# Mutating a minibinder against a LuxR-type helix-turn-helix domain

The starting design was an 82-residue helical minibinder, modelled against an HTH luxR-type domain-containing protein from Bacteroidota.

Target: MNREKDVVPSIMGIDTQDIKMIELIAEGRTYSEISEELKVKPSKVETLRKLLISKTRTRNTASLVSFAYRYGLLKV

Starting binder: SNPPVSKKDFAKIEKLLKEIAKTNPLFPELVADLWLPDVPKKSPKEIRALYEWTKKRAEESPNPANKLNFEVAKKILKIVEQ

Computed backbone of the complex, before any changes:
Amino acid sequence: MNREKDVVPSIMGIDTQDIKMIELIAEGRTYSEISEELKVKPSKVETLRKLLISKTRTRNTASLVSFAYRYGLLKV
Amino acid sequence: SNPPVSKKDFAKIEKLLKEIAKTNPLFPELVADLWLPDVPKKSPKEIRALYEWTKKRAEESPNPANKLNFEVAKKILKIVEQ
């Protein structure tokens, strides 16, 4: 059976876990709620967010979400 | 039996993505620059997984960005499977 970690699609170097995190941020979920949903430590959520902002050359969390909608990372 | 993308295939992909970036506002150079380093890291299975994922998203949410991502993934897959 396909394990998500072995064949996890990524687009623009952004994988499905990253996309799910951005989706939860866009829904207004707290870091604690995101940490629970993704099954990672809250410190990991902050690390992933900063990495994605750097990678996408966006300015902050709001522009990261805007980027994700504009270029097809999030469903509309 | 999952060799990396060949130098010739990568050159074709690079040309493809740069051409799209010249004309499509949904695929600026920033977006092309994110696609380009990601592709040679992928196995053929990962490229097909990207194709299937973008296809499903374009079917479920047929907006211009999702359709473009599907078309780009499809063209990349065709290059590496030839």

All structures and binding effects here came from computational prediction, with none measured in a laboratory.

The binder's second helix laid Val31, Leu34 and Trp35 against target Met12, while its Asp38 and nearby Lys42 hydrogen-bonded to target Ser10. From the third helix, Leu50 and Trp53 covered target Ile11, and binder Arg57 bonded to the target's C-terminal backbone. Binder Pro28, Ala65 and Asn69 surrounded target Tyr71.

Each variant was compared with the best design so far, called the template. Mutated residues always belong to the binder.

## Serine 43 to threonine

In the computational screen, serine 43 to threonine was predicted to leave binding about unchanged. Neither side chain made steady contact with the target from this loop, so the added methyl group had little to act on. The starting design remained the template.

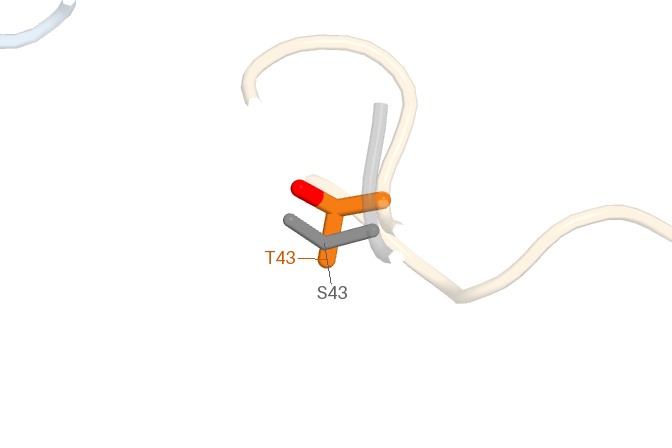
Serine 43 to threonine, with the old side chain gray and the new one orange; target residues, blue in these close-ups, are too distant to appear. Only one of the repeated predictions is pictured each time, with dashes for its possible hydrogen bonds; only those that persist from model to model count as bonds in the text.

## Proline 28 to asparagine

For proline 28 to asparagine, predicted binding went sharply downward. The loop proline had rested against target Tyr71. Asparagine hydrogen-bonded to that tyrosine instead, and binder Asp33 gained a salt bridge to target Arg57. These polar gains apparently could not replace a rigid ring lying against an aromatic one.

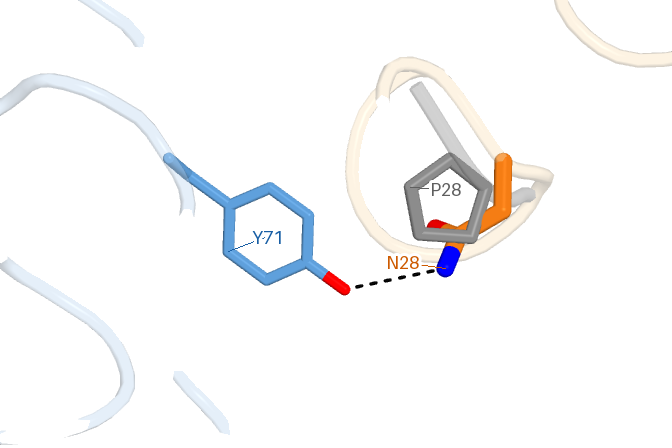
Proline 28 to asparagine beside target Tyr71.

## Proline 28 to methionine

With proline 28 to methionine, modelled binding worsened greatly. The variant could not be placed reliably on the target. Since both a polar and a greasy replacement fared badly, proline's shape or backbone restraint probably mattered beside target Tyr71. Pro28 stayed.

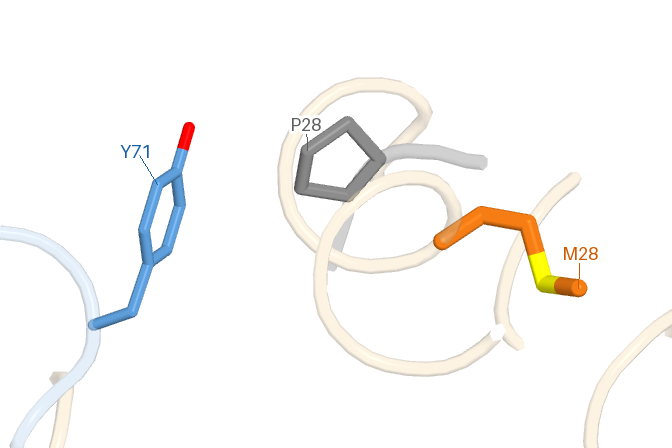
Proline 28 to methionine, overlaid on the template's pose near target Tyr71.

## Tryptophan 35 to phenylalanine, proline 62 to glycine

Weaker binding was computed for tryptophan 35 to phenylalanine with proline 62 to glycine. The smaller aromatic still covered target Ile11 and Met12, and loop position 62 had no steady contact either way. Binder Asn63 and Asn66 gained contacts near the target's C-terminus, but binder Asp38 and Arg57 lost backbone hydrogen bonds. A smaller ring or a looser loop could have shifted the fit, and the pair was dropped.

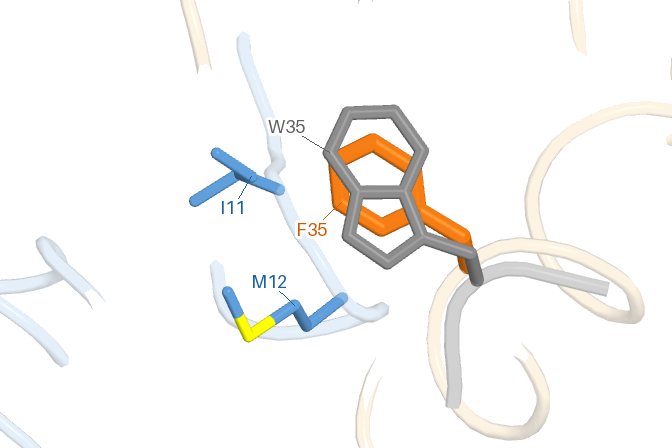
Tryptophan 35 to phenylalanine against target Ile11 and Met12.

## Lysine 42 to glutamate, tryptophan 53 to phenylalanine

The screen predicted that lysine 42 to glutamate with tryptophan 53 to phenylalanine would weaken binding. Lysine had hydrogen-bonded to the side chain and backbone of target Ser10, which glutamate only grazed. Phenylalanine kept tryptophan's hydrophobic partners and added target Thr16, but binder Asp38 lost its hold on target Ser10 and Gly13. Disruption of this polar patch is a plausible cause, though neither mutation was tested alone.

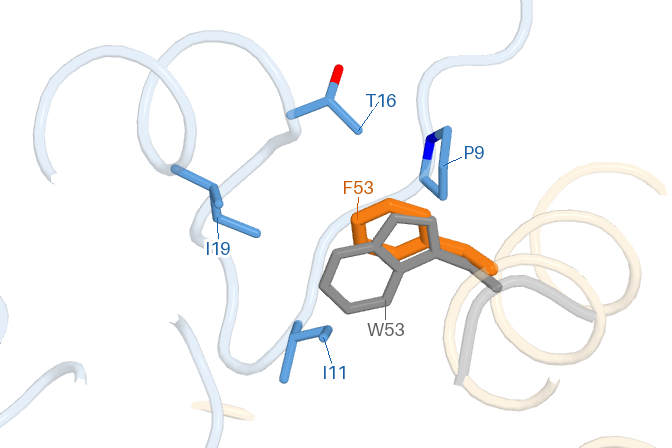
Tryptophan 53 to phenylalanine among target Pro9, Ile11, Thr16 and Ile19.

## Lysine 42 to glutamate, arginine 57 to threonine

Predicted binding fell steeply for lysine 42 to glutamate with arginine 57 to threonine. No dependable pose emerged. In the template, binder Arg57 reached the backbone of target Gly72, Leu73 and Leu74, a span that threonine is probably too short to cover. Removing Lys42 as well may have released both ends of the interface.

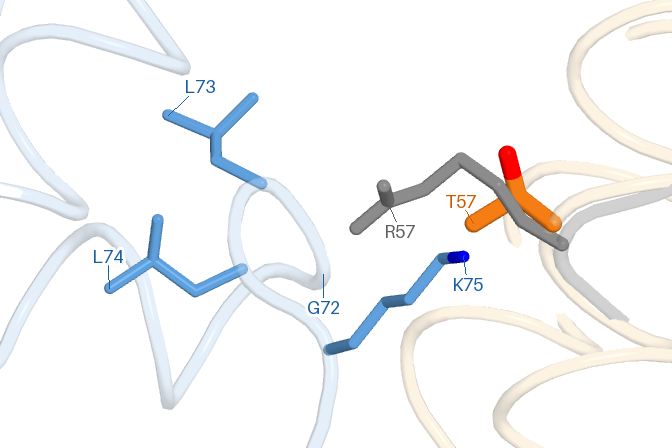
Arginine 57 to threonine, overlaid on the template's pose beside target Gly72 through Lys75.

## Leucine 34 to glutamine, alanine 65 to tyrosine

When leucine 34 to glutamine was paired with alanine 65 to tyrosine, modelled binding became much worse. The complex was too uncertain to read. Leucine had nestled among target Met12, Lys55 and Phe67, and alanine had sat against target Tyr71. Burying a polar amide or crowding that tyrosine could each explain the result.

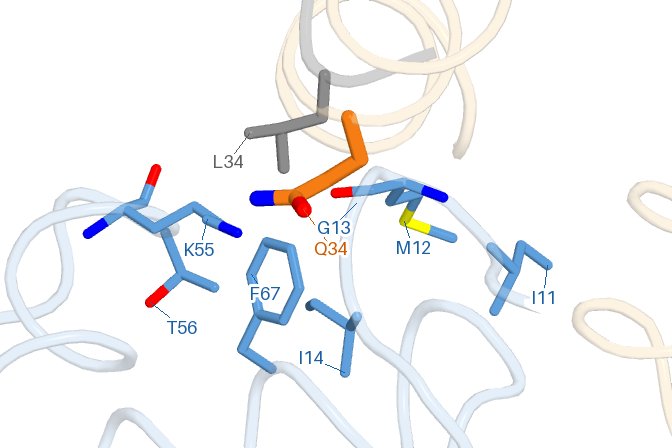
Leucine 34 to glutamine, overlaid on the template's pose near target Met12, Lys55 and Phe67.

## Aspartate 38 to serine

The calculation for aspartate 38 to serine gave weaker binding. Aspartate had hydrogen-bonded to target Ser10 and the backbone of target Gly13, whereas serine only brushed Gly13. Binder Arg57 also lost its bond to target Leu74. A carboxylate accepts hydrogen bonds well from hydroxyls and backbone amides, and serine likely lacked the reach to stand in.

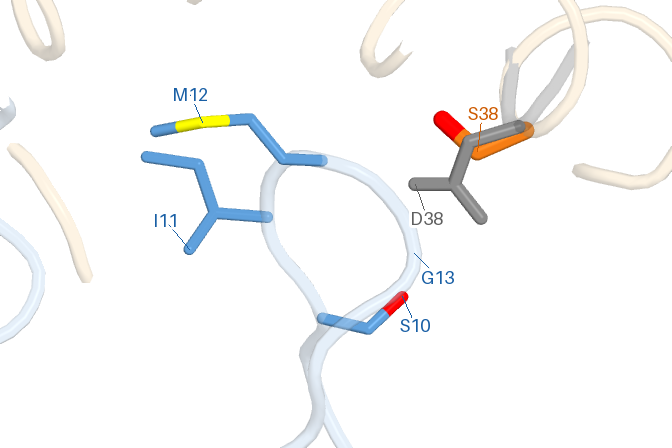
Aspartate 38 to serine beside target Ser10 through Gly13.

## Leucine 26 to arginine

In the screen, leucine 26 to arginine was predicted to weaken binding severely. The loop leucine had only skimmed target Arg70 and Tyr71, yet the variant had no trustworthy placement. Such light contact does not explain the loss, though repulsion from target Arg70 or disturbed binder packing might.

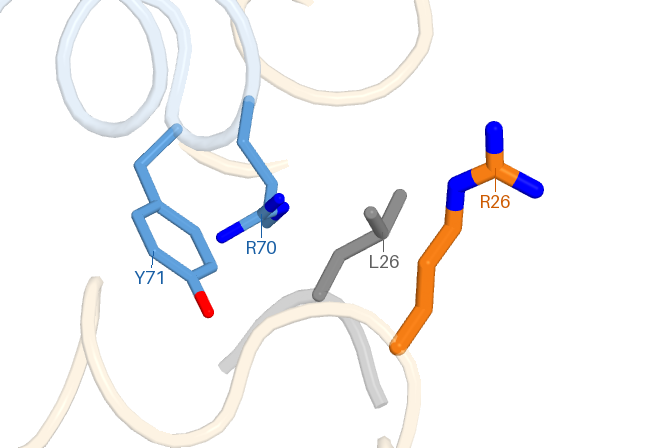
Leucine 26 to arginine, overlaid on the template's pose near target Arg70 and Tyr71.

## Proline 40 to lysine

For proline 40 to lysine, predicted binding moved upward. Neither residue touched the target steadily, but binder Asp38 gained a hydrogen bond to the backbone of target Met12. Proline cannot donate a helical hydrogen bond, so replacing it may have let the second helix position Asp38 better. This variant became the template.

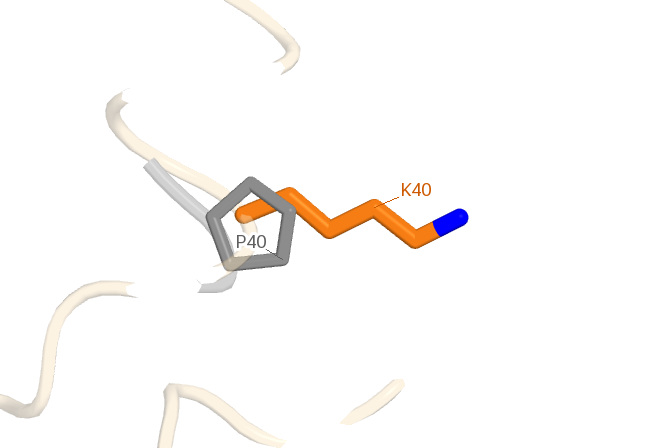
Proline 40 to lysine, with no target residue near enough to show.

## Valine 39 to isoleucine

With valine 39 to isoleucine, modelled binding roughly held. Although next to binder Asp38, this helix position had no lasting target contact with either side chain. The conservative swap was not kept.

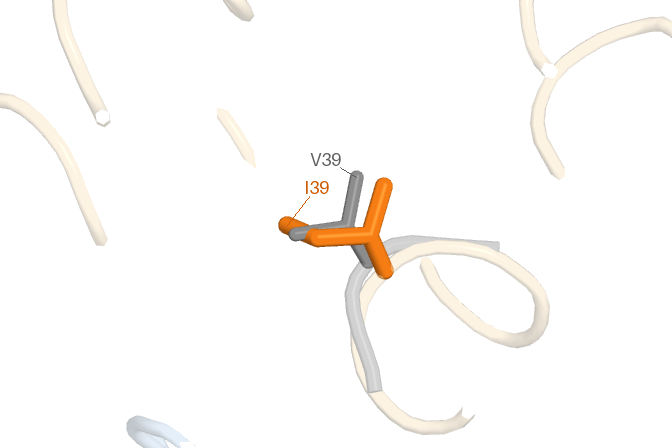
Valine 39 to isoleucine, with no target residue within drawing range.

## Aspartate 38 to valine, tryptophan 53 to methionine

Far weaker binding was computed for aspartate 38 to valine with tryptophan 53 to methionine. The prediction settled on no reliable arrangement. Valine's side chain cannot make aspartate's hydrogen bonds, and methionine lacks the broad ring that had covered target Pro9, Ile11, Thr16 and Ile19. Either loss could have contributed.

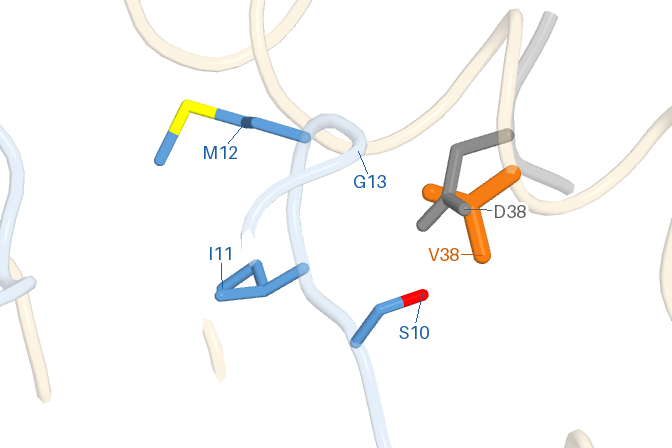
Aspartate 38 to valine, overlaid on the template's pose beside target Ser10 through Gly13.

## Leucine 50 to glutamate, arginine 57 to tryptophan

Leucine 50 to glutamate with arginine 57 to tryptophan was predicted to weaken binding. Glutamate made only glancing contact where leucine had pressed on target Ile11. Tryptophan lay against target Ile19 and Leu73 through Lys75, but gave up arginine's bond to the Leu73 backbone. Binder Asp38 also lost its bond to target Met12. The added aromatic surface apparently did not cover these losses.

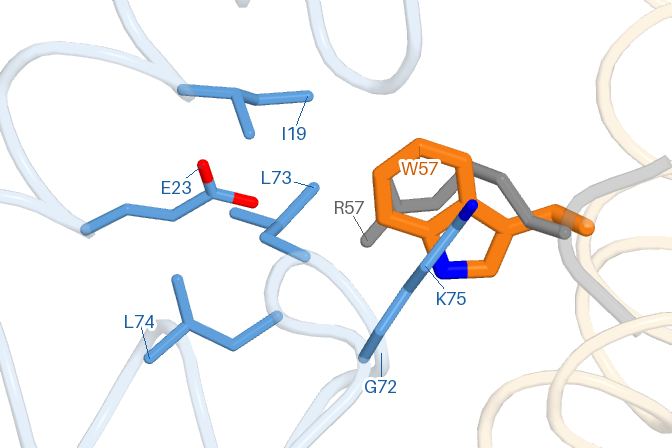
Arginine 57 to tryptophan near target Ile19, Leu73, Leu74 and Lys75.

## Leucine 30 to glutamine, lysine 45 to aspartate

Predicted binding barely moved for leucine 30 to glutamine with lysine 45 to aspartate. Glutamine traded leucine's contact with target Arg57 for packing on target Phe67 and a hydrogen bond to the target Thr56 backbone. Aspartate dropped lysine's contact with target Val7, and binder Asp38 lost its bond to target Met12. Gains and losses may have cancelled, and the template stayed.

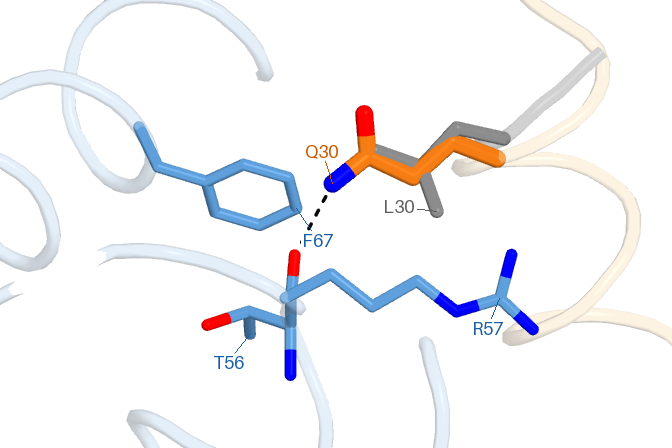
Leucine 30 to glutamine near target Thr56, Arg57 and Phe67.

## Leucine 34 to histidine, aspartate 38 to asparagine

Combining leucine 34 to histidine with aspartate 38 to asparagine made modelled binding much worse. No credible pose was found. Histidine brought polarity to leucine's site by target Met12 and Phe67, while asparagine removed the charge facing the target's Ser10 loop. This echoed earlier results at both positions without isolating either.

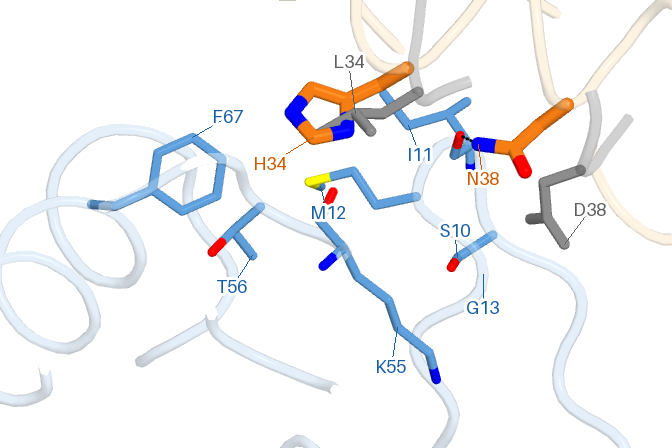
Leucine 34 to histidine and aspartate 38 to asparagine, overlaid on the template's pose near target Ser10, Met12, Gly13 and Phe67.

## Leucine 30 to phenylalanine

Essentially unaltered binding was computed for leucine 30 to phenylalanine. The ring met target Phe67 and Tyr71 in place of target Arg57. Together with the glutamine variant, this suggested a tolerant position where switching partners earned little. The mutation was not kept.

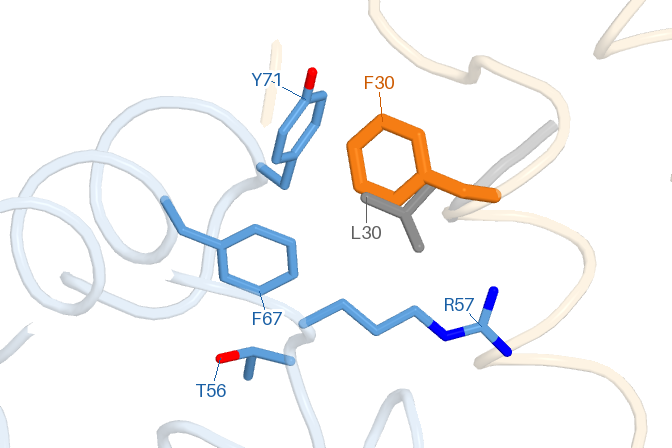
Leucine 30 to phenylalanine among target Thr56, Arg57, Phe67 and Tyr71.

## Proline 3 to glutamate, leucine 30 to isoleucine

The screen predicted stronger binding for proline 3 to glutamate with leucine 30 to isoleucine. Position 3 stayed clear of steady target contact. Isoleucine retained target Arg57 and added target Thr56 and Phe67, while binder Leu34 reached target Thr56 and binder Asp33 formed a salt bridge with target Arg57. The second helix may have seated more snugly, but neither mutation can take sole credit. Both entered the template.

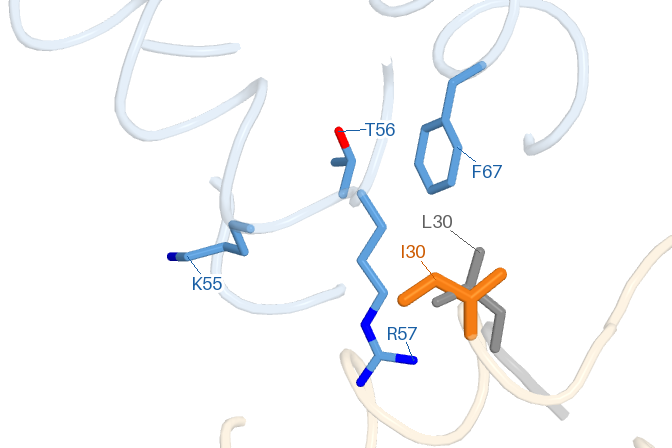
Leucine 30 to isoleucine near target Lys55, Thr56, Arg57 and Phe67.

## Asparagine 66 to threonine

For asparagine 66 to threonine, predicted binding went up. Asparagine, in the fourth helix, had hardly reached target Gly72 and Leu74, whereas threonine packed against Gly72. Binder Arg57 gained packing on target Leu74, and binder Ser61 on target Lys75. Binder Arg57 lost a bond to target Gly72, however, and Ile30 lost target Thr56 and Phe67. Threonine's compact branch may suit the exposed backbone of a glycine. The mutation was kept.

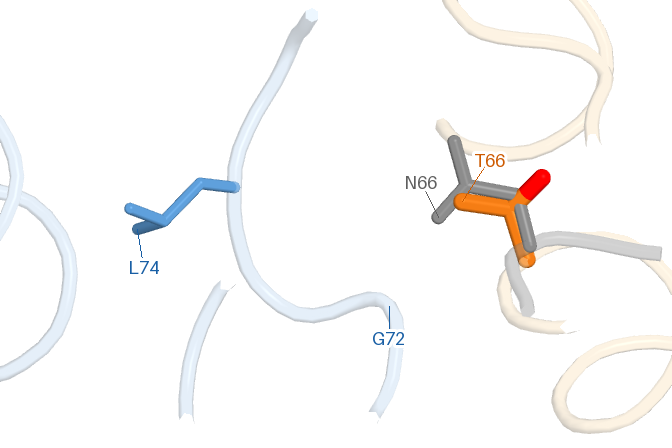
Asparagine 66 to threonine beside target Gly72 and Leu74.

## What this target wants from a binder

The best design carried proline 3 to glutamate, leucine 30 to isoleucine, proline 40 to lysine and asparagine 66 to threonine. Its interface was confidently modelled, and it was predicted to bind far better than the start.

Final binder: SNEPVSKKDFAKIEKLLKEIAKTNPLFPEIVADLWLPDVKKKSPKEIRALYEWTKKRAEESPNPATKLNFEVAKKILKIVEQ

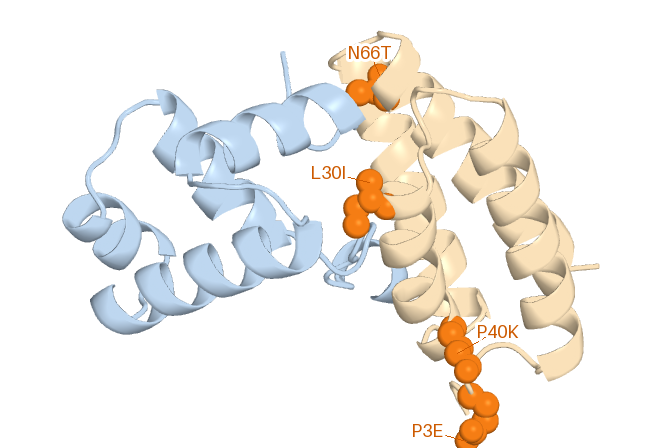
The final complex, with the target pale blue, the binder pale orange and the mutated side chains as orange spheres.

The predictions favored hydrophobic cover for target Ile11 and Met12, supplied by binder Val31, Leu34, Trp35, Leu50 and Trp53. Around it they favored polar anchors: Asp38 and Lys42 at the target's Ser10 loop, and binder Arg57 along the target's C-terminal backbone. They also preferred Pro28 against target Tyr71, compact Thr66 against target Gly72, and lysine over proline at position 40. Position 30 accepted varied side chains.

The clearest things to avoid, by these predictions, were replacing Pro28, shortening Asp38 to serine and putting arginine at position 26. Polar residues at 34 or 50, smaller ones at 35 or 53, and loss of binder Lys42 or Arg57 also looked unfavorable, though only in paired mutations.